# Reading the interface between a nanobody and a winged helix regulator

The target is a winged helix-turn-helix transcriptional regulator, or possibly one domain of it, from unclassified Candidatus Naiadarchaeales.

Target sequence: MKASELLEIIGDKYSAEILRVLHRRELNAIDIIRNTKIPPGVVYRKIHTLKNAGLIEIAGRPLTSANKRIWVFKSTIKASHIYYDGAKLKITIEKISGQKLSFED

Starting binder, a 116-residue nanobody: EVQLVESGGGLVQAGGSLGLSCSASGLFFDLNEMGWYRQAPGKQREFVARISINGKTNYADTVKGRFTISRDNAKNTVYLQMNSLKPEDTAVYYCSSDDILDREYWGQGTLVTVSS

Modelled complex:
Amino acid sequence: MKASELLEIIGDKYSAEILRVLHRRELNAIDIIRNTKIPPGVVYRKIHTLKNAGLIEIAGRPLTSANKRIWVFKSTIKASHIYYDGAKLKITIEKISGQKLSFED
Amino acid sequence: EVQLVESGGGLVQAGGSLGLSCSASGLFFDLNEMGWYRQAPGKQREFVARISINGKTNYADTVKGRFTISRDNAKNTVYLQMNSLKPEDTAVYYCSSDDILDREYWGQGTLVTVSS
């Protein structure tokens, strides 16, 4: 993944809201919609993008109070650091696991 | 628009094998649980097999050991390999998907006929 692609993902207002609510709690997609008030179709697309970028992951599939198993997501990110000097874009992602990833264009 | 298109149905003799496939479009396949159901004439549609987002499979007791569900996320395709077929397996087989928003989609079905 290019640093510019990661910047677009992190800089997206809806993706940032999803990451914020998942930083606090593990949530299923319906609860993400409820907590962010983002339209369902947008949440679906952003979850797909965030998961493929490794910024969220599946936490489990617990049994709900409606006796149904629904996929639950969690954030993988502790922090991100963005450096741009006009010529070089560098992004460092610190994972909750302690792993650090660097992207540079 | 979500579309599920089954293929591979046909006529097969008892004891034989048949492979079904279901191509999906208009969805994020890797965020969908995929499944197969079947409906025999005059009967209710019944569960056959299911494969989750993480690849975990579940089967109806009537098909365990004879049928295998698999998925290829790169091809947006789910498969059902049917071995040791019996006349009681004769049905229209439907592909299904359930997304992370708990929305359900169905294919048009493919007919499987198992002759004695």

The site combines a helical surface, bearing target residues Ala29, Tyr44, Ile47 and His48, with a loop bearing Arg61, Lys68 and Trp71 and a strand bearing Phe73. All three of the nanobody's binding loops, CDR1 to CDR3, reach it. Numbering runs sequentially along each chain and follows no antibody scheme.

The structures here are predicted, and every verdict on binding is computed from their interfaces, not measured. Mutations are always in the binder. Each variant is compared with the parent sequence, the best design so far, and is discarded unless it improves on it.

## 1. L31F/D102A

Q: Leu31 in CDR1 rests against target Tyr44, His48 and Lys51, while Asp102 in CDR3 forms a salt bridge with target Lys68. Suppose L31F/D102A were present. Would this be a poorer binder?

A: Yes, it is predicted to be poorer, and it has no reliable pose. Crowding by the phenyl ring or loss of the charge pair could be responsible.

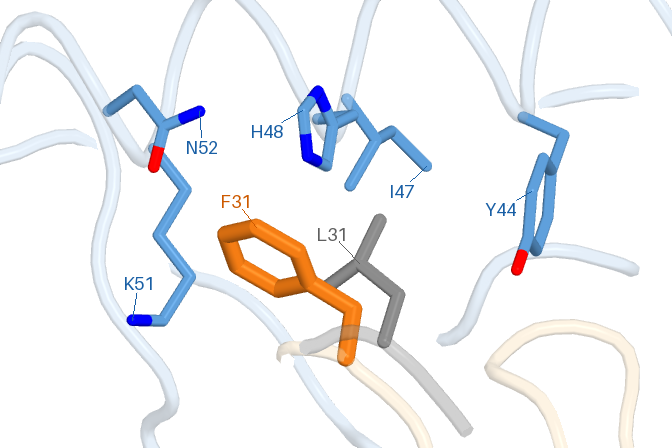
L31F is shown near Tyr44, His48 and Lys51, with the old side chain gray, the new one orange and target residues blue. Only one of the repeated predictions is pictured each time, with dashes for its possible hydrogen bonds; some don't hold up in repeat predictions, and the text doesn't count them.

## 2. F28M/L101V

Q: Phe28 in CDR1 lies against target Tyr44, Arg45 and His48, and Leu101 in CDR3 against target Pro40 and Tyr44. Is there any binding benefit from F28M/L101V?

A: None. The pair is a predicted liability, and the binder's placement becomes uncertain. Both positions stay hydrophobic, which suggests that shape matters too: methionine lacks a flat ring, and valine has less reach.

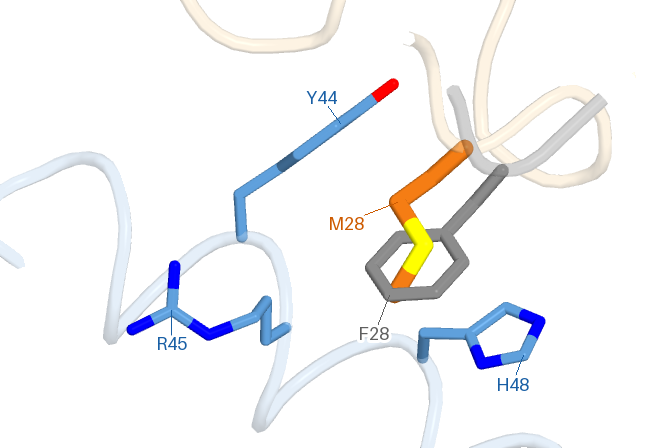
F28M is shown beside target Tyr44, Arg45 and His48.

## 3. S52G/D98E

Q: Ser52 in CDR2 touches target Trp71, while Asp98 in CDR3 has no steady partner. Which binds more strongly, S52G/D98E or the parent sequence?

A: The variant appears stronger in the prediction and becomes the parent sequence. Glu98 forms a salt bridge with target Arg61, Gly52 only grazes Trp71, and binder Asp99 loses its packing against target Tyr44. Glutamate's extra carbon plausibly brings the charge within reach, though the glycine may also contribute.

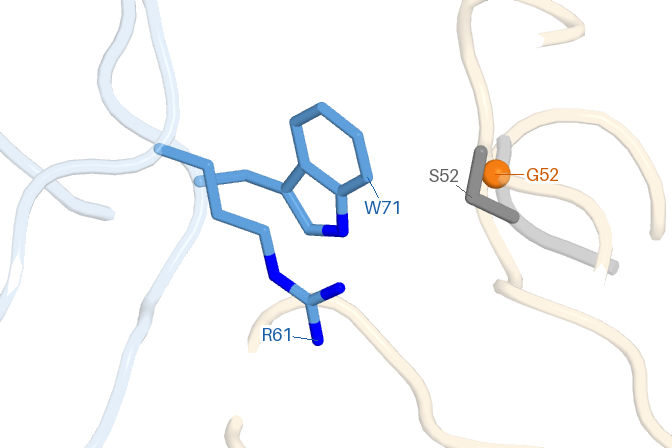
S52G is shown with target Arg61 and Trp71.

## 4. N54D/D102G

Q: Asn54 in CDR2 sits against target Trp71, and Asp102 still pairs with target Lys68. Does N54D/D102G reduce binding?

A: No, predicted binding increases, and both mutations are carried forward. Asp54 stays against Trp71, while Gly102 hydrogen-bonds to Lys68 through its backbone. The old salt bridge thus looks dispensable. An acid at 54 may suit this generally basic site, but the contacts do not clearly explain the gain.

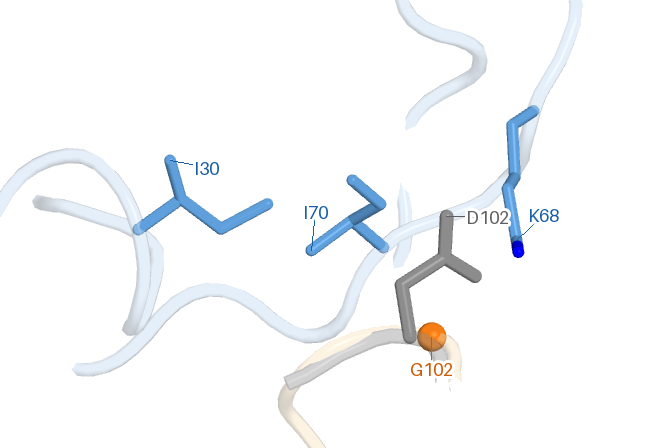
D102G is shown with target Ile30, Lys68 and Ile70.

## 5. D99W/I100W

Q: In CDR3, Asp99 brushes target Tyr44, and Ile100 nestles among target Ala29, Tyr44, Ile47 and Phe73. True or false: with D99W/I100W, the binder no longer matches the parent sequence?

A: True, it is predicted to bind far less well, with no dependable pose. The hollow that holds isoleucine is probably too small for tryptophan, and another bulky ring next door may add to the crowding.

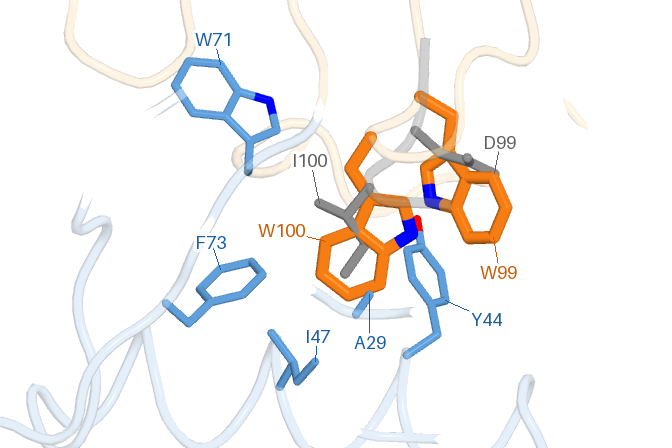
D99W/I100W is shown among target Ala29, Tyr44, Ile47, Trp71 and Phe73.

## 6. E33A/L101A

Q: Glu33 in CDR1 makes a salt bridge with target Arg61, and Leu101 now leans on target Ala29. What happens to binding in the E33A/L101A variant?

A: It is expected to fall sharply, and the modelled complex is unreliable. Alanine removes a charge at one position and hydrophobic bulk at the other, so either loss could matter.

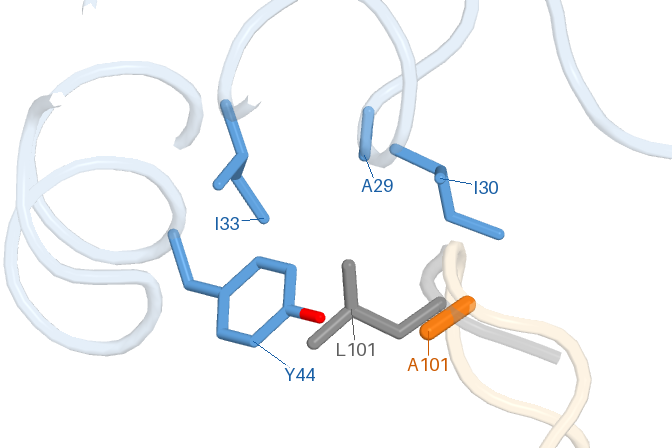
L101A is shown near target Ala29, Ile30, Ile33 and Tyr44.

## 7. F28G/N32Y

Q: Phe28 covers target Tyr44, Arg45 and His48, and its CDR1 neighbor Asn32 hydrogen-bonds to that tyrosine. Suppose F28G/N32Y were present. Would the binder be poorer?

A: Yes, much poorer by prediction. Gly28 scarcely reaches Tyr44 and His48, and Tyr32 packs against Tyr44 without the hydrogen bond. A ring added at 32 apparently cannot make up for losing both the ring at 28 and the polar link.

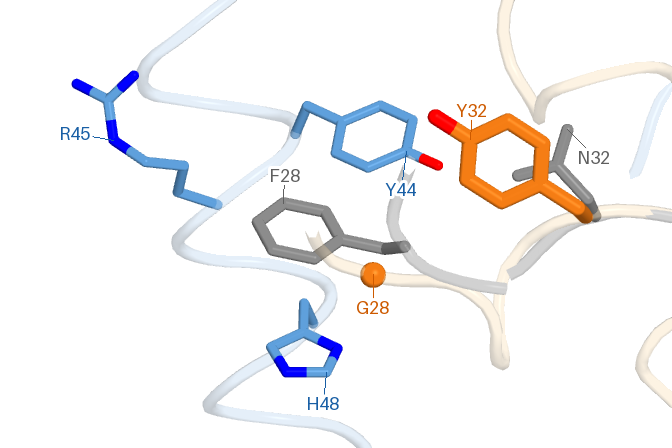
F28G/N32Y is shown beside target Tyr44, Arg45 and His48.

## 8. L31R/G102V

Q: Leu31 fits among target Tyr44, Ile47, His48 and Lys51, while the Gly102 backbone bonds to target Lys68. Does L31R/G102V bring any binding benefit?

A: None. It is a severe predicted liability, leaving no trustworthy contacts to inspect. Arginine would bring a positive charge into a largely nonpolar spot beside Lys51, and branched valine may restrict the CDR3 backbone.

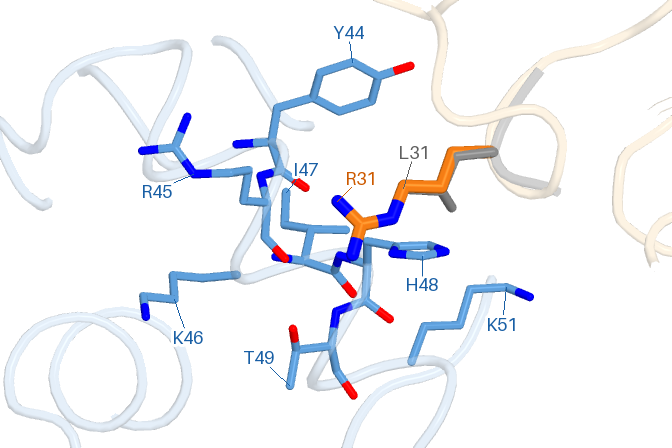
L31R is overlaid on the parent sequence's pose, near target Tyr44, Ile47, His48 and Lys51.

## 9. F28R/G52Y

Q: Phe28 contacts target Tyr44, Arg45 and His48, and Gly52 skims target Trp71. Rank F28R/G52Y against the parent sequence: which binds more strongly?

A: The parent sequence does, by a wide computed margin. The variant cannot be placed with confidence. Arg28 might be repelled by target Arg45, and tyrosine may not fit where glycine sits.

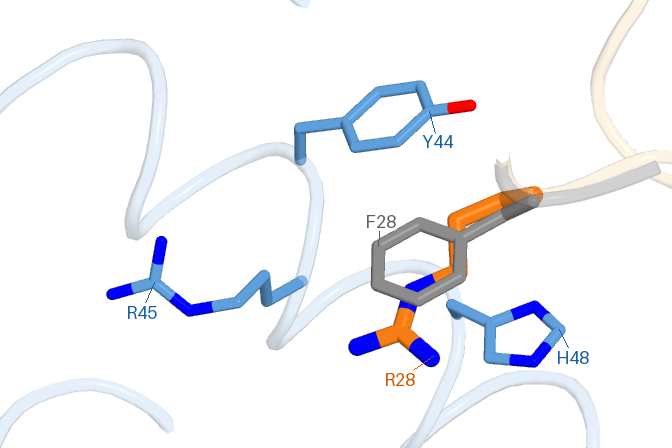
F28R is shown with target Tyr44, Arg45 and His48.

## 10. N32Q/L101F

Q: Asn32 hydrogen-bonds to target Tyr44, and Leu101 rests on target Ala29. Does N32Q/L101F reduce binding?

A: No, it increases modelled binding, and this variant becomes the parent sequence. Gln32 preserves the hydrogen bond, while Phe101 spreads across target Ala29, Ile33 and Tyr44. Fuller coverage of this hydrophobic patch is a likely reason, although the two mutations are not tested apart.

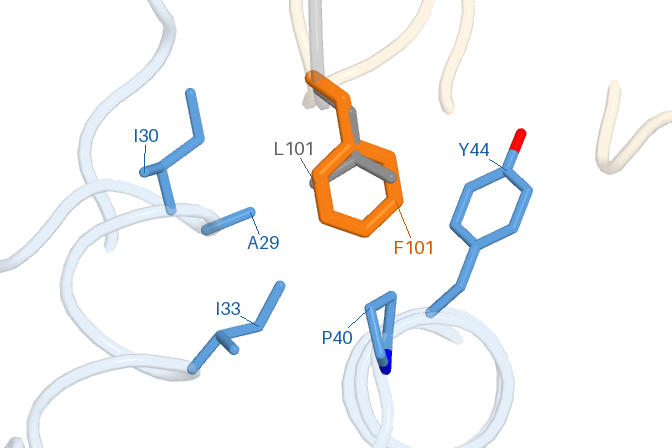
L101F is shown among target Ala29, Ile33, Pro40 and Tyr44.

## 11. D30H/I53K

Q: Asp30 in CDR1 hydrogen-bonds to target His48, and Ile53 in CDR2 presses against target Ile58 and Trp71. True or false: with D30H/I53K, the binder no longer matches the parent sequence?

A: True, predicted binding is far weaker, and no clear pose emerges. Lysine would put a charge against nonpolar side chains, and histidine may not reproduce the geometry of aspartate's hydrogen bond.

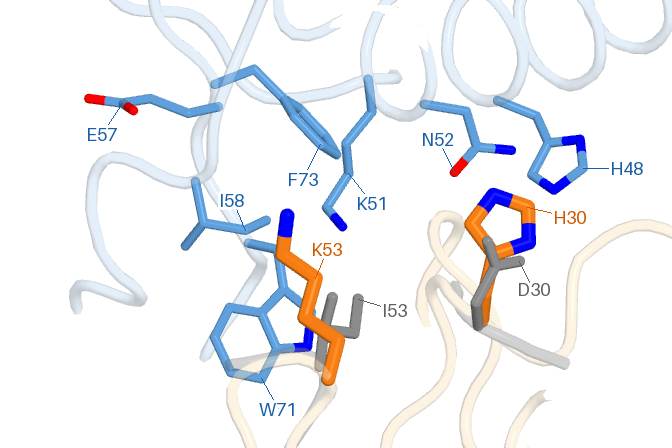
D30H/I53K is overlaid on the parent sequence's pose, near target His48, Lys51, Ile58 and Trp71.

## 12. L31S/I53Y

Q: Leu31 meets target Tyr44, His48 and Lys51, while Ile53 meets target Ile58 and Trp71. What happens to binding in the L31S/I53Y variant?

A: It is predicted to drop steeply, and the arrangement of the complex is in doubt. Serine is probably too small and polar to replace leucine, while tyrosine may be too large for isoleucine's place.

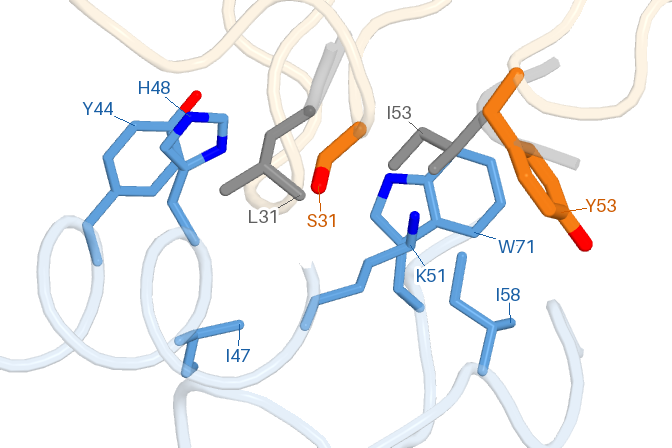
L31S/I53Y is shown with target Tyr44, His48, Lys51, Ile58 and Trp71.

## 13. Q32M/G52M

Q: Gln32 hydrogen-bonds to target Tyr44, and Gly52 has only faint contact with target Trp71. Suppose Q32M/G52M were present. Would the binder be poorer?

A: Yes, it is computed to be poorer. Met52 packs against Trp71 and binder Phe101 gains target Pro40, but Met32 hardly meets Tyr44. The lost hydrogen bond may outweigh the added packing, or bulk at 52 may itself be costly.

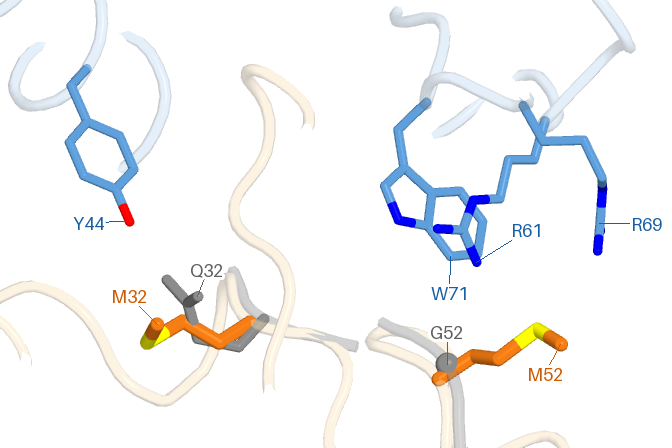
Q32M/G52M is shown with target Tyr44, Arg61, Arg69 and Trp71.

## 14. E98Y/R103W

Q: Glu98 pairs with target Arg61, and Arg103 in CDR3 just brushes target Tyr44. Is there any binding benefit from E98Y/R103W?

A: None. The prediction marks it as a liability. Tyr98 lies against Arg61 and hydrogen-bonds to the backbone of target Arg69, while Trp103 finds no lasting partner. The binder's Phe28 gains a backbone hydrogen bond to Tyr44, but its Arg50 now sits close to Arg61. Trading a salt bridge for like-charge repulsion plausibly costs more than the new bonds return.

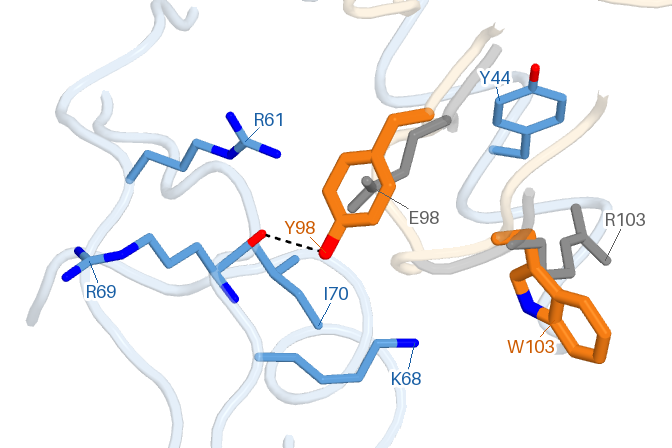
E98Y/R103W is shown near target Tyr44, Arg61 and Arg69.

## 15. L27I/F101L

Q: Leu27 in CDR1 makes no consistent target contact, whereas Phe101 spans target Ala29, Ile33 and Tyr44. Which binds more strongly, L27I/F101L or the parent sequence?

A: The parent sequence is predicted to be stronger. Ile27 likewise has no steady partner, and Leu101 only grazes Ala29 and Ile33. This supports a role for the ring at 101, though an indirect effect from position 27 remains possible.

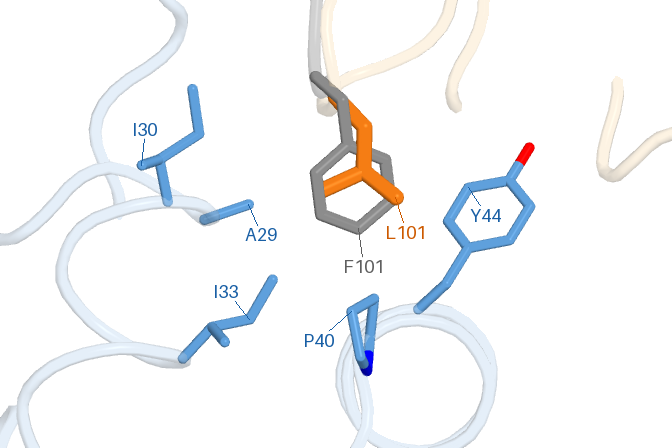
F101L is shown among target Ala29, Ile33, Pro40 and Tyr44.

## 16. E98G/I100Q

Q: Glu98 forms its salt bridge with target Arg61, and Ile100 sits among target Ala29, Tyr44, Ile47 and Phe73. Does E98G/I100Q reduce binding?

A: Yes, it greatly reduces predicted binding, and the pose becomes indefinite. Glutamine would bury a polar amide in hydrophobic surroundings, while glycine removes the charge and may loosen the loop.

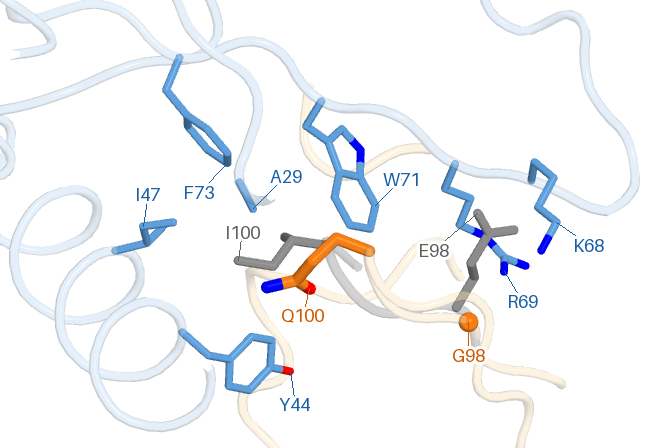
E98G/I100Q is shown with target Ala29, Tyr44, Ile47, Arg69 and Phe73.

## 17. D30N/G102W

Q: Asp30 hydrogen-bonds to target His48, and Gly102 now makes only slight contact with target Lys68. True or false: with D30N/G102W, the binder no longer matches the parent sequence?

A: False, it is predicted to bind better, and both mutations are kept. Asn30 packs against His48, hydrogen-bonds to that residue's backbone, and uses its own backbone to bond with target Lys51. Trp102 lies against target Ile30, Lys68 and Ile70 and hydrogen-bonds to the backbone of target Arg69.

Other binder residues adjust. Leu31 trades target Lys51 for Phe73, Ile53 picks up Lys51, Asp54 gains target Ile58, and Ile100 loses target Ile47. Tryptophan probably exploits surface that glycine leaves bare, but the new bonds at position 30 may matter as much.

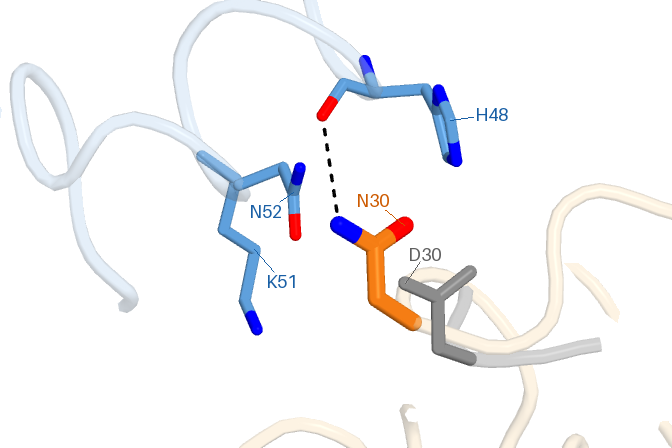
D30N is shown beside target His48, Lys51 and Asn52.

## 18. D54I/F101I

Q: Asp54 touches target Ile58 and Trp71, and Phe101 covers target Ala29, Ile33 and Tyr44. What happens to binding in the D54I/F101I variant?

A: It is expected to go down a great deal, and no convincing pose is found. Isoleucine probably cannot span the patch as phenylalanine does, and removing an acid near a basic surface may add to the loss.

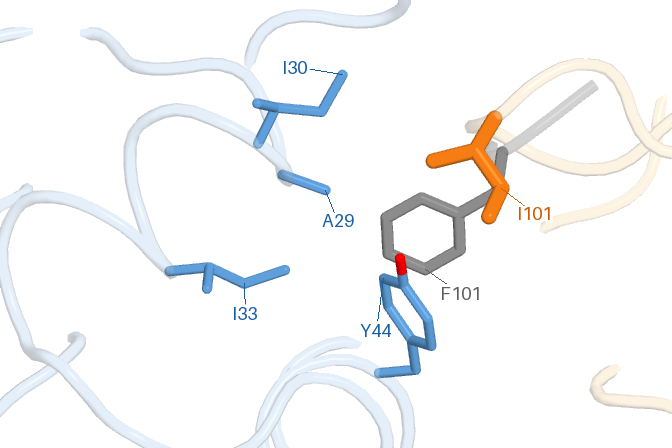
F101I is shown near target Ala29, Ile30, Ile33 and Tyr44.

## What this target wants

The best design is variant 17, which is predicted to bind far better than the start and carries D30N/N32Q/S52G/N54D/D98E/L101F/D102W.

Its sequence: EVQLVESGGGLVQAGGSLGLSCSASGLFFNLQEMGWYRQAPGKQREFVARIGIDGKTNYADTVKGRFTISRDNAKNTVYLQMNSLKPEDTAVYYCSSEDIFWREYWGQGTLVTVSS

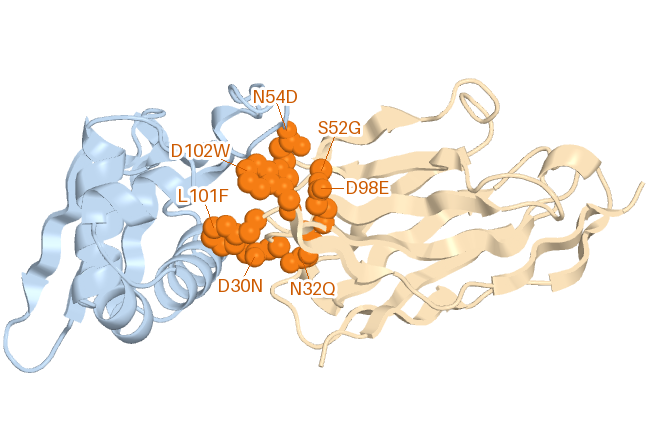
The whole final complex shows the target in pale blue and the binder in pale orange, with side chains that differ from the start as orange spheres.

Because the mutations come in pairs, the preferences of single positions are inferences. In CDR1, the predictions favor an aromatic Phe28 and an aliphatic Leu31 against the target helix bearing Tyr44 and His48. Amides at binder positions 30 and 32 add hydrogen bonds to the same helix.

In CDR3, they favor hydrophobic side chains matched to the available space: a compact Ile100 against target Tyr44, Trp71 and Phe73, a flat Phe101 across target Ala29, Ile33 and Tyr44, and a broad Trp102 against target Ile30, Lys68 and Ile70. In CDR2, they favor a small residue at 52, with Ile53 and Asp54 against target Ile58 and Trp71.

Acids appear to suit the area around target Arg61. Binder Glu33 holds that salt bridge in the final complex. Glu98 forms one in earlier designs, though it is not among the final design's main contacts.

The predictions argue against positive charges at binder positions 28, 31 and 53, a polar or oversized residue at 100, and smaller aliphatic residues at 101. They also disfavor removing the acids at 33 and 98 or giving up the hydrogen bond from position 32 to target Tyr44.